User: I have a minibinder of 72 residues and its target, a periplasmic heavy metal sensor from Massilia (perhaps one domain of it).
Target sequence: MNPHKHSHPHHHGHPDGEHGPKRRGRRWLVGAALGLAAGAMSLAGASFAGEGRGMHGHRGHFAAMDPADAAKHIDRMVEHLLSDGTAEQKARLSAIAKAAFADLQPMHREHKASRHKAHALLSAPTIDRVALEQLRVDEVQRLDHVSKRILEAVADAADVLTPEQRVRFAAHMKKRMQ
Starting binder sequence: DEPLTPAEEKMDDALAKMMDFLENGGDPKDFEKYEKQFMEGMDLSDDPLMNPIYMFIYLFFSFLYALAKAKQ

Computed backbone of the complex, before any changes:
């Protein structure tokens, strides 16, 4: 049952008059927070042929993909691109990617829910500062978990590579970060 | 299920095209175009956590592509 409390408009301070942080102001924070994420600071502009749906949106292929479907795609890609790898290398890489996908997918959903909740709290007729502080704490904890999980997956994948492969991969990633 | 933002749609579409390339092959210039599309979507995002599953998938696809290129 949804009891609620309708959020009748706050009397004055219309919420859309002021806002959260600006997009430009937060990009450097994203870069600082994700330090290891490749390509996050690159601003290569290119014409985009397809158009997002923007207003009515829809579920993304990867954000909502069933883990069993993700596993099939991971197996196909690893088998196709590492066809000359040992069976052990392929199995390790596939397992690493599958586990990371399974762990990160719910974190993605929780993050989106938290952003939605923040918007709702900041648009309410009165500002619940206790709820906002708890949301901030939860997001900091989630950021810590996400960055650790991604680093763990990257490190595990690097262990599958030979030293020579690691050097080439690192050079490739550095080129894209520029 | 929550709908994707325009930035997330751009990233998701790029990843889908990259995945098809990695599974079926294609022109390397197209893969580079899809990488640029992903980066453009990321630049449109102002979310400090960004989409962690998209970042992991992008890193994984880049890793596989680098391995395939190293064999040439």
């Amino acid at each position: 049952m949804n009891p609620h409390k309708h959020s009748h408009p706050h009397h004055h301070g219309h919420p859309d008059g002021e806002h959260g942080p600006k997009r430009r102001g937060r990009r450097w924070l994203v870069g600082a927070a994700l330090g290891l994420a490749a390509g996050a600071m690159s601003l290569a502009g290119a014409s985009f042929a397809g158009e997002g749906r923007g207003m009515h949106g829809h579920r993304g292929h990867f954000a909502a993909m069933d883990p069993a479907d993700a596993a099939k795609h991971i197996d196909r890609m690893v088998e196709h691109l590492l066809s000359d790898g040992t069976a052990e290398q392929k199995a390790r890489l596939s397992a690493i990617a599958k586990a990371a996908f399974a762990d990160l997918q719910p974190m993605h959903r929780e993050h989106k829910a938290s952003r939605h909740k923040a918007h709702a709290l900041l648009s309410a007729p009165t500002i619940d500062r206790v709820a906002l502080e708890q949301l901030r704490v939860d997001e900091v904890q989630r950021l810590d978990h996400v960055s650790k999980r991604i680093l763990e997956a990257v490190a595990d994948a690097a262990d599958v590579l030979t030293p020579e492969q690691r050097v080439r991969f690192a050079a490739h990633m550095k080129k894209r970060m520029q | 299920d929550e709908p994707l933002t325009p930035a997330e749609e751009k990233m998701d579409d790029a990843l889908a095209k990259m995945m098809d390339f990695l599974e079926n092959g294609g022109d390397p210039k197209d893969f580079e175009k899809y990488e640029k599309q992903f980066m453009e979507g990321m630049d449109l995002s102002d979310d400090p956590l960004m989409n962690p599953i998209y970042m992991f998938i992008y890193l994984f696809f880049s890793f596989l592509y680098a391995l395939a290129k190293a064999k040439q």
What does the binder face?

Reply: Mostly target helices. They offer apolar side chains such as Phe62, Met77, Leu104, Ile150 and Phe169, alongside basic ones such as Arg76, Lys112, Arg115 and Arg176. The binder answers with three helices, the third carrying most of the contacts. Structures and binding changes here are all computed by a model, not measured, so whether any design really binds is unknown.

User: The first step is A66V. Ala66, in the binder's helix 3, touches target Phe169 and His172. Does the A66V variant still hold onto the target as well as before, by prediction?

Reply: Yes, and far better; it becomes the reference. Val66 keeps both contacts and adds target Arg168. The larger apolar side chain probably fills more space, though the pose also shifts: binder Asp1 gains a salt bridge with target Lys112, while Asn51 loses its hydrogen bond to target His108.

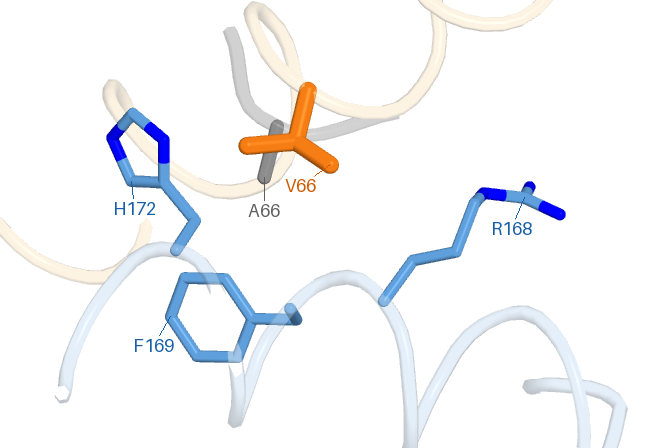
A66V, with the old side chain in gray, the new one in orange and target Arg168, Phe169 and His172 in blue. Here and below, any dashes link polar atoms that lie close in one sampled model; some don't hold up in repeat predictions, and the text doesn't count them.

User: Next, Y58F. Tyr58, in helix 3, rests against target Met173. Following Y58F, how does the binder compare with the reference in predicted binding?

Reply: It is predicted to bind worse, so the reference stays. Phe58 makes only slight contact with Met173, and after a shift in pose Asp1 loses its links to target Arg59 and Lys112. Tyr58 had no hydrogen bond to the target in the reference, so the contacts don't show why its hydroxyl would matter.

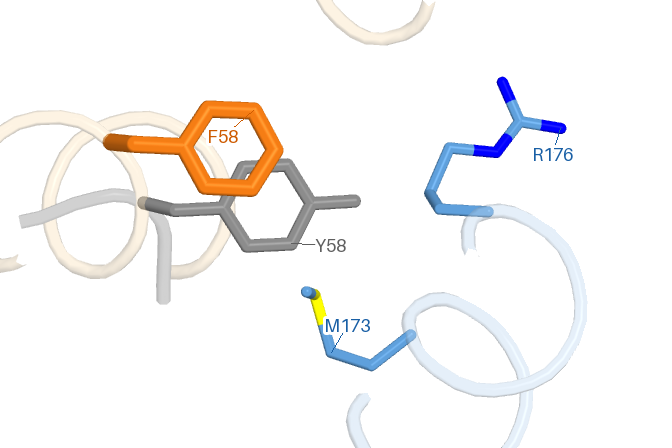
Y58F, near target Met173 and Arg176.

User: Now four substitutions together: E2G, D47L, L64D and A70L. Glu2, near the start, contacts target Lys112 and His116. Asp47, in the loop before helix 3, hydrogen-bonds to target His111 and pairs with Arg115. In helix 3, Leu64 lies against target Met77 and Leu81, and Ala70 against Arg168. Does the set raise, lower or preserve predicted binding?

Reply: It lowers it by a large margin, and the reference stands. The model gives no trustworthy pose, so there are no new contacts to read. An acid at 64 would sit poorly among apolar side chains, which may contribute, but the four effects can't be separated.

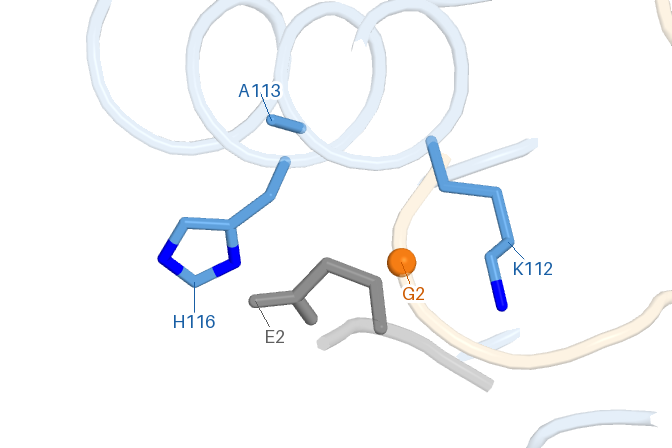
E2G, laid onto the earlier design's pose, near target Lys112, Ala113 and His116.

User: Another set: D46Y, D47N, P48E and L67F. Asp46, in the loop, has no steady target contact. Asp47 has the contacts just described. Pro48, at the start of helix 3, grazes target Leu143, and Leu67, near that helix's end, lies against Leu82 and Gln165. Does this variant still hold on as well, by prediction?

Reply: No, it is predicted to hold on far less well, and the reference is unchanged. Again the modelled pose can't be trusted. Asn47 has no charge to pair with target Arg115, a plausible part of the loss, but nothing isolates it.

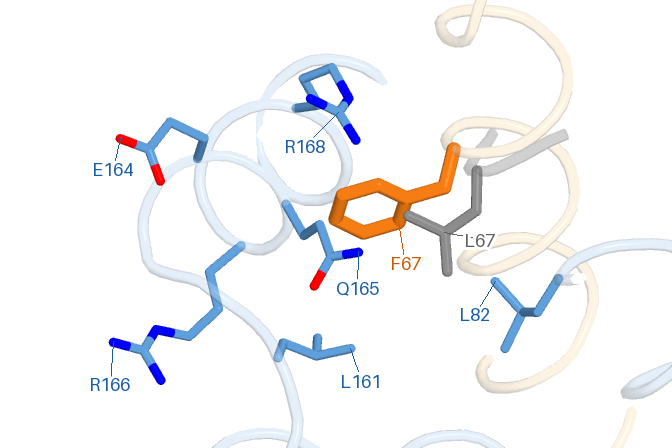
L67F, laid onto the earlier design's pose, near target Leu82, Leu161, Gln165 and Arg168.

User: A single substitution, M50S. Met50, in helix 3, lies against target His108, His111 and Lys112. How does the binder now compare with the reference in predicted binding?

Reply: It is predicted to bind far worse, so Met50 remains. Ser50 hydrogen-bonds to target His108, and binder Glu8 gains a salt bridge with Lys112, but Asp1 and Glu2 lose contacts with Lys112. In this background, the small side chain probably gives up more packing than its new hydrogen bond repays.

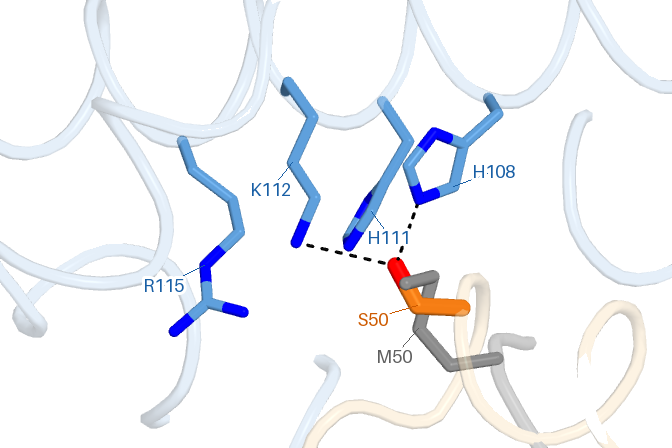
M50S, near target His108, His111, Lys112 and Arg115.

User: Four in helix 3: I57M, L59Y, F61E and L64P. Ile57 meets target Phe62 and Phe101; Leu59 meets Phe169 and Met173; Phe61 meets Phe62 and Met77; Leu64 meets Met77 and Leu81. Is predicted binding raised, lowered or preserved?

Reply: Lowered, by a large margin; the reference stays. No reliable pose emerges. Proline tends to break a helix and glutamate brings charge to an apolar surface, so either could be responsible, but the set doesn't say which.

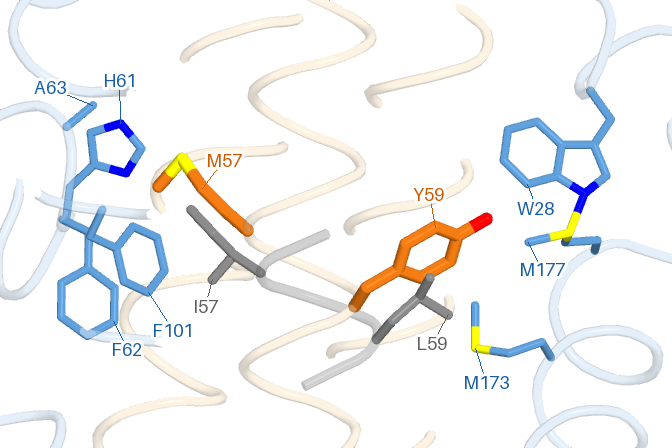
L59Y and I57M, laid onto the earlier design's pose, near target Phe62, Phe101, Met173 and Met177.

User: Then P52L. Pro52, in helix 3, just brushes target Ile150. Does the P52L variant hold onto the target as well as before, by prediction?

Reply: Yes, about equally well, so the reference is kept as it was. Leu52 settles against target Ala32 and Val146, and binder Asp12 now contacts Phe62. The extra apolar contact seems to add little.

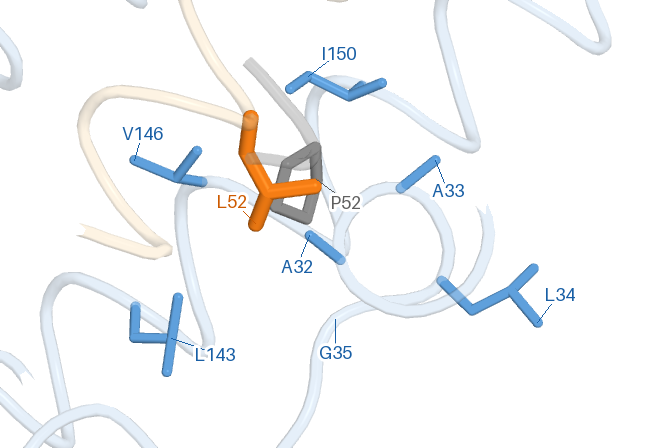
P52L, near target Ala32, Val146 and Ile150.

User: F56Y next. Phe56, in helix 3, is surrounded by target Ala100, Phe101, Leu104, Ile150, Ala153 and Val154. Following F56Y, how does the binder compare in predicted binding?

Reply: It is predicted to bind worse than the reference, which keeps Phe56. Tyr56 retains every one of those contacts except Phe101. The likely cost is a polar hydroxyl placed among apolar side chains with no hydrogen-bond partner on the target.

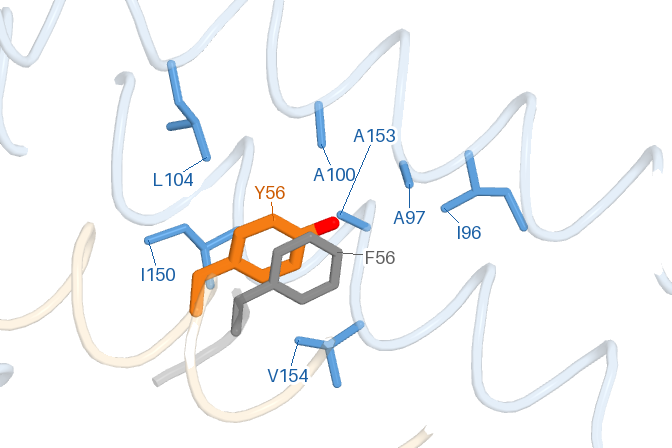
F56Y, near target Ala100, Leu104, Ile150, Ala153 and Val154.

User: Now P48G on its own. Pro48 only grazes target Leu143. Does P48G raise, lower or preserve predicted binding?

Reply: It lowers it by a large margin, and Pro48 stays. Gly48 has no steady target contact, the pose shifts, and Asp1 and Glu2 lose contacts with Lys112. Contacts at 48 can't explain so large a drop; glycine's flexibility at the start of helix 3 is one possible cause.

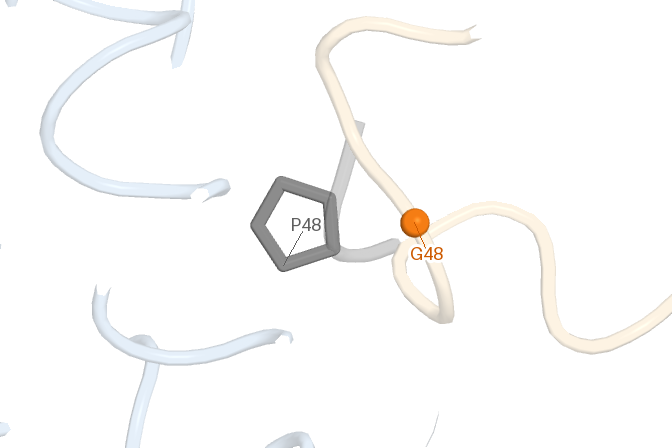
P48G, with the old binder laid onto the new pose and no target residue close enough to be drawn.

User: A set of four: K36D, M50S, P52L and K71Q. Lys36, in helix 2, has no steady target contact. Met50 and Pro52 are as described. Lys71, near the end of the chain, forms a salt bridge with target Asp84. Does this variant still hold on as well, by prediction?

Reply: Yes, and even better; all four are carried into the new reference. Asp36 forms a salt bridge with target Arg176, Ser50 contacts and hydrogen-bonds to His108, Leu52 brushes Leu143 and Ile150, and Gln71 lies against Leu82. Binder Asp46 also pairs with Arg115, and Asp47 with Lys112. An acid facing Arg176 is a plausible help. M50S alone was predicted to be harmful and P52L neutral, so the gain must come from the other two or from the combination.

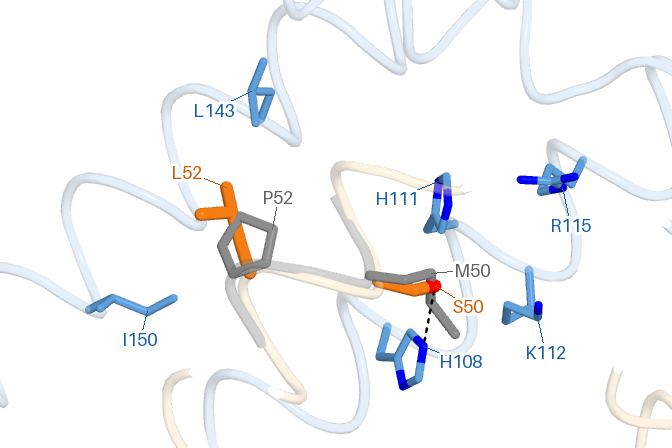
M50S and P52L, near target His108, His111, Lys112, Leu143 and Ile150.

User: On that reference, D12E, M19Q, L59M and F63L. In helix 1, Asp12 hydrogen-bonds to target His61 and to the backbone of His61 and Phe62, while Met19 touches Phe62, His73 and Met77. In helix 3, Leu59 meets Phe169 and Met173, and Phe63 meets Leu93, Leu161 and Phe169. How does the result compare in predicted binding?

Reply: It is predicted to bind better than the reference, and replaces it. Glu12 makes only light contact around Gly60 to Ala63, Gln19 hydrogen-bonds to His73, Met59 keeps Phe169, and Leu63 keeps Leu161 and Phe169. The pose shifts, and binder Asp13 gains a salt bridge with Arg59. Since several contacts are also lost, the contact list doesn't explain the gain, and no single substitution can claim it.

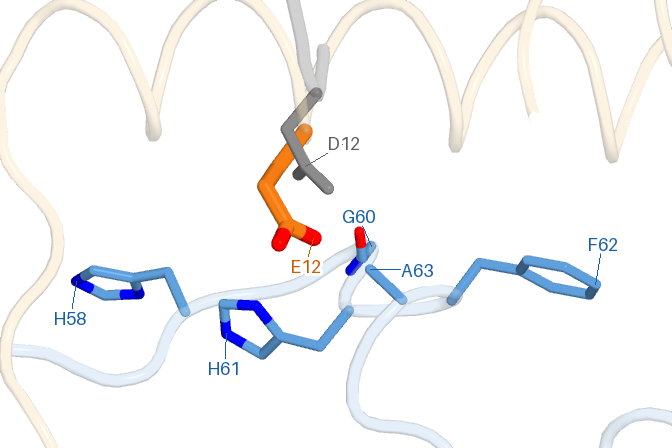
D12E, near target His58, Gly60, His61, Phe62 and Ala63.

User: Next, E2W, L4M, D43E and M55L. Glu2 now lies against target His116 and Leu4 against His61. Asp43, in helix 2, has no steady contact, and Met55, in helix 3, grazes Met177. Is predicted binding raised, lowered or preserved?

Reply: Preserved, near enough, so the reference doesn't change. Trp2 still meets His116, Met4 spreads light contacts from Glu51 to His61, Glu43 grazes Pro21, and Leu55 grazes Met177 as before. Asp13 loses its salt bridge with Arg59. These positions touch the target lightly, which may be why so little changes.

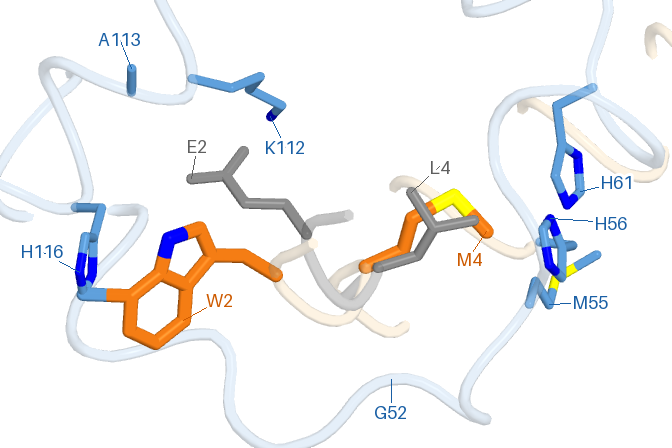
L4M and E2W, near target Gly52, Met55, His61 and His116.

User: E2Q alone, then, with Glu2 still against target His116. Does the E2Q variant hold on as well, by prediction?

Reply: Yes, about as well, and the reference again stays. Gln2 leaves His116 and only skims Arg53. Binder Gln71 gains a hydrogen bond to Ser83, while Asp13 loses Arg59. The charge at position 2 seems to matter little here.

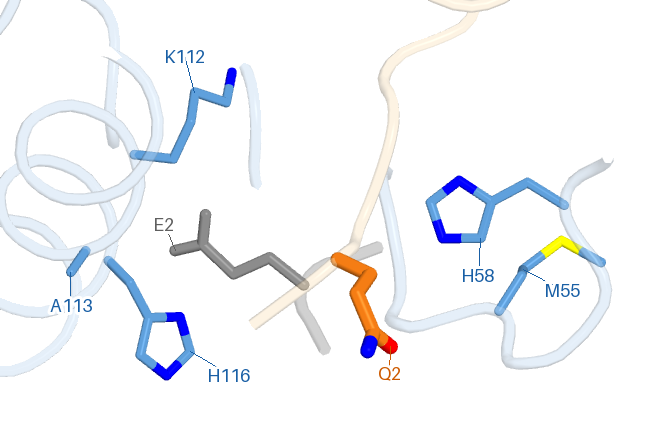
E2Q, near target Met55, His58, Lys112 and His116.

User: Now P6H, E23L, D47Q and L49T. Pro6, in helix 1, has no steady contact. Glu23, also in helix 1, hydrogen-bonds to target His73 and pairs with Arg76. Asp47 pairs with Lys112 and Arg115, and Leu49, in helix 3, meets His111, Arg142, Leu143 and Val146. How does this compare in predicted binding?

Reply: It is predicted to bind worse than the reference, which stands. His6 finds no steady contact, Leu23 keeps Arg76 and Met77 without the salt bridge, Gln47 hydrogen-bonds to Arg115, and Thr49 keeps His111 and hydrogen-bonds to Glu139. Losing two acids opposite basic target residues is a likely cost, though the four aren't separated.

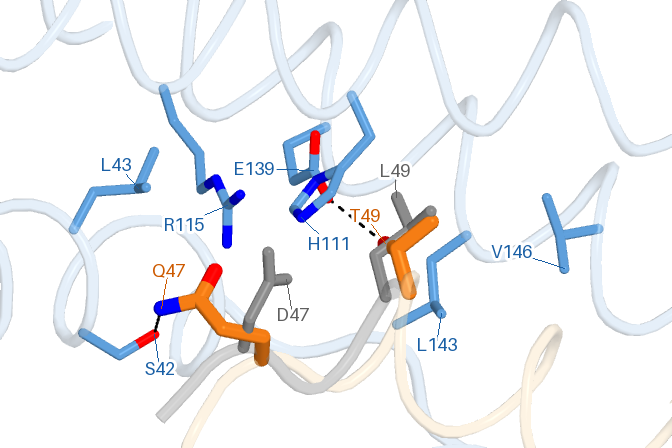
D47Q and L49T, near target His111, Arg115, Glu139, Leu143 and Val146.

User: And E35G. Glu35, in helix 2, hydrogen-bonds to target His172 and forms a salt bridge with Arg176. Does E35G raise, lower or preserve predicted binding?

Reply: It roughly preserves it, so Glu35 stays in the reference. Gly35 still reaches Arg176 through a backbone hydrogen bond. Binder Asp36 also pairs with Arg176, which may cover for the missing acid.

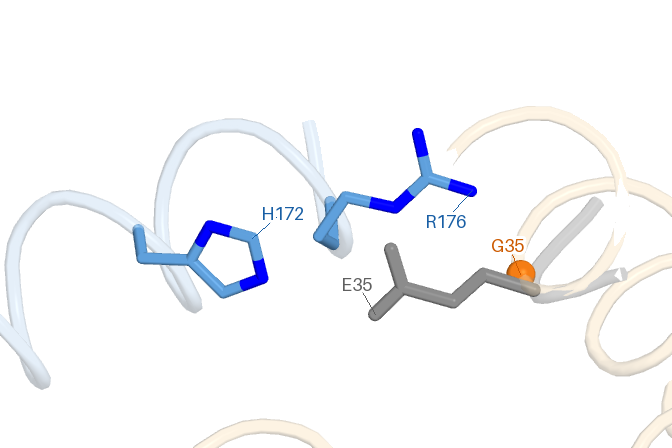
E35G, near target His172 and Arg176.

User: Which design comes out best overall, and what does this target want from a binder?

Reply: The best is the reference carrying A66V, then K36D, M50S, P52L and K71Q, then D12E, M19Q, L59M and F63L. It is predicted to bind far better than the start.
Final binder sequence: DEPLTPAEEKMEDALAKMQDFLENGGDPKDFEKYEDQFMEGMDLSDDPLSNLIYMFIYMFFSLLYVLAKAQQ

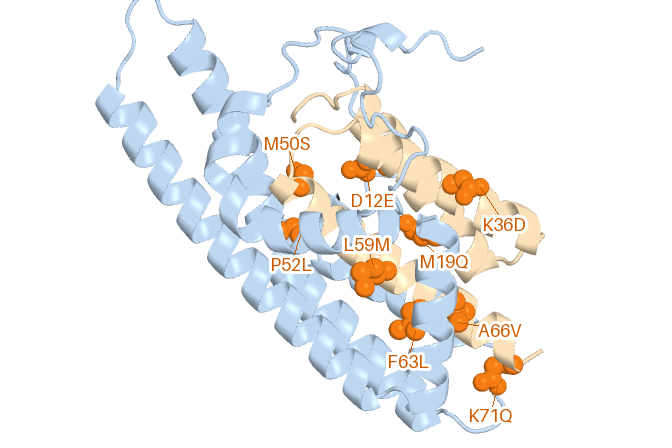
The whole final complex, with the target in pale blue, the binder in pale orange and the side chains that differ from the start as orange spheres.

Reply: The predictions favor an apolar helix 3. Phe56 should stay purely apolar among target Ala100, Leu104, Ile150, Ala153 and Val154, and valine at 66 suits the surface around Phe169 better than alanine. Leu64 and Phe61 cover Met77; sets that put charge or proline there did badly, though always with other changes. Tyr58 is favored over phenylalanine, for reasons the contacts leave open.

Around that core, acids suit the basic residues: Glu23 for Arg76, Asp47 for Lys112 and Arg115, and Asp36 for Arg176. The evidence for each comes from combined substitutions, so it is suggestive only. Glu35 looks dispensable while Asp36 is present, and position 2 tolerates change.

Avoid glycine at 48, even though Pro48 hardly meets the target. Treat position 50 with care: serine is predicted to hurt alone, yet it sits in the best design, so its value depends on its surroundings.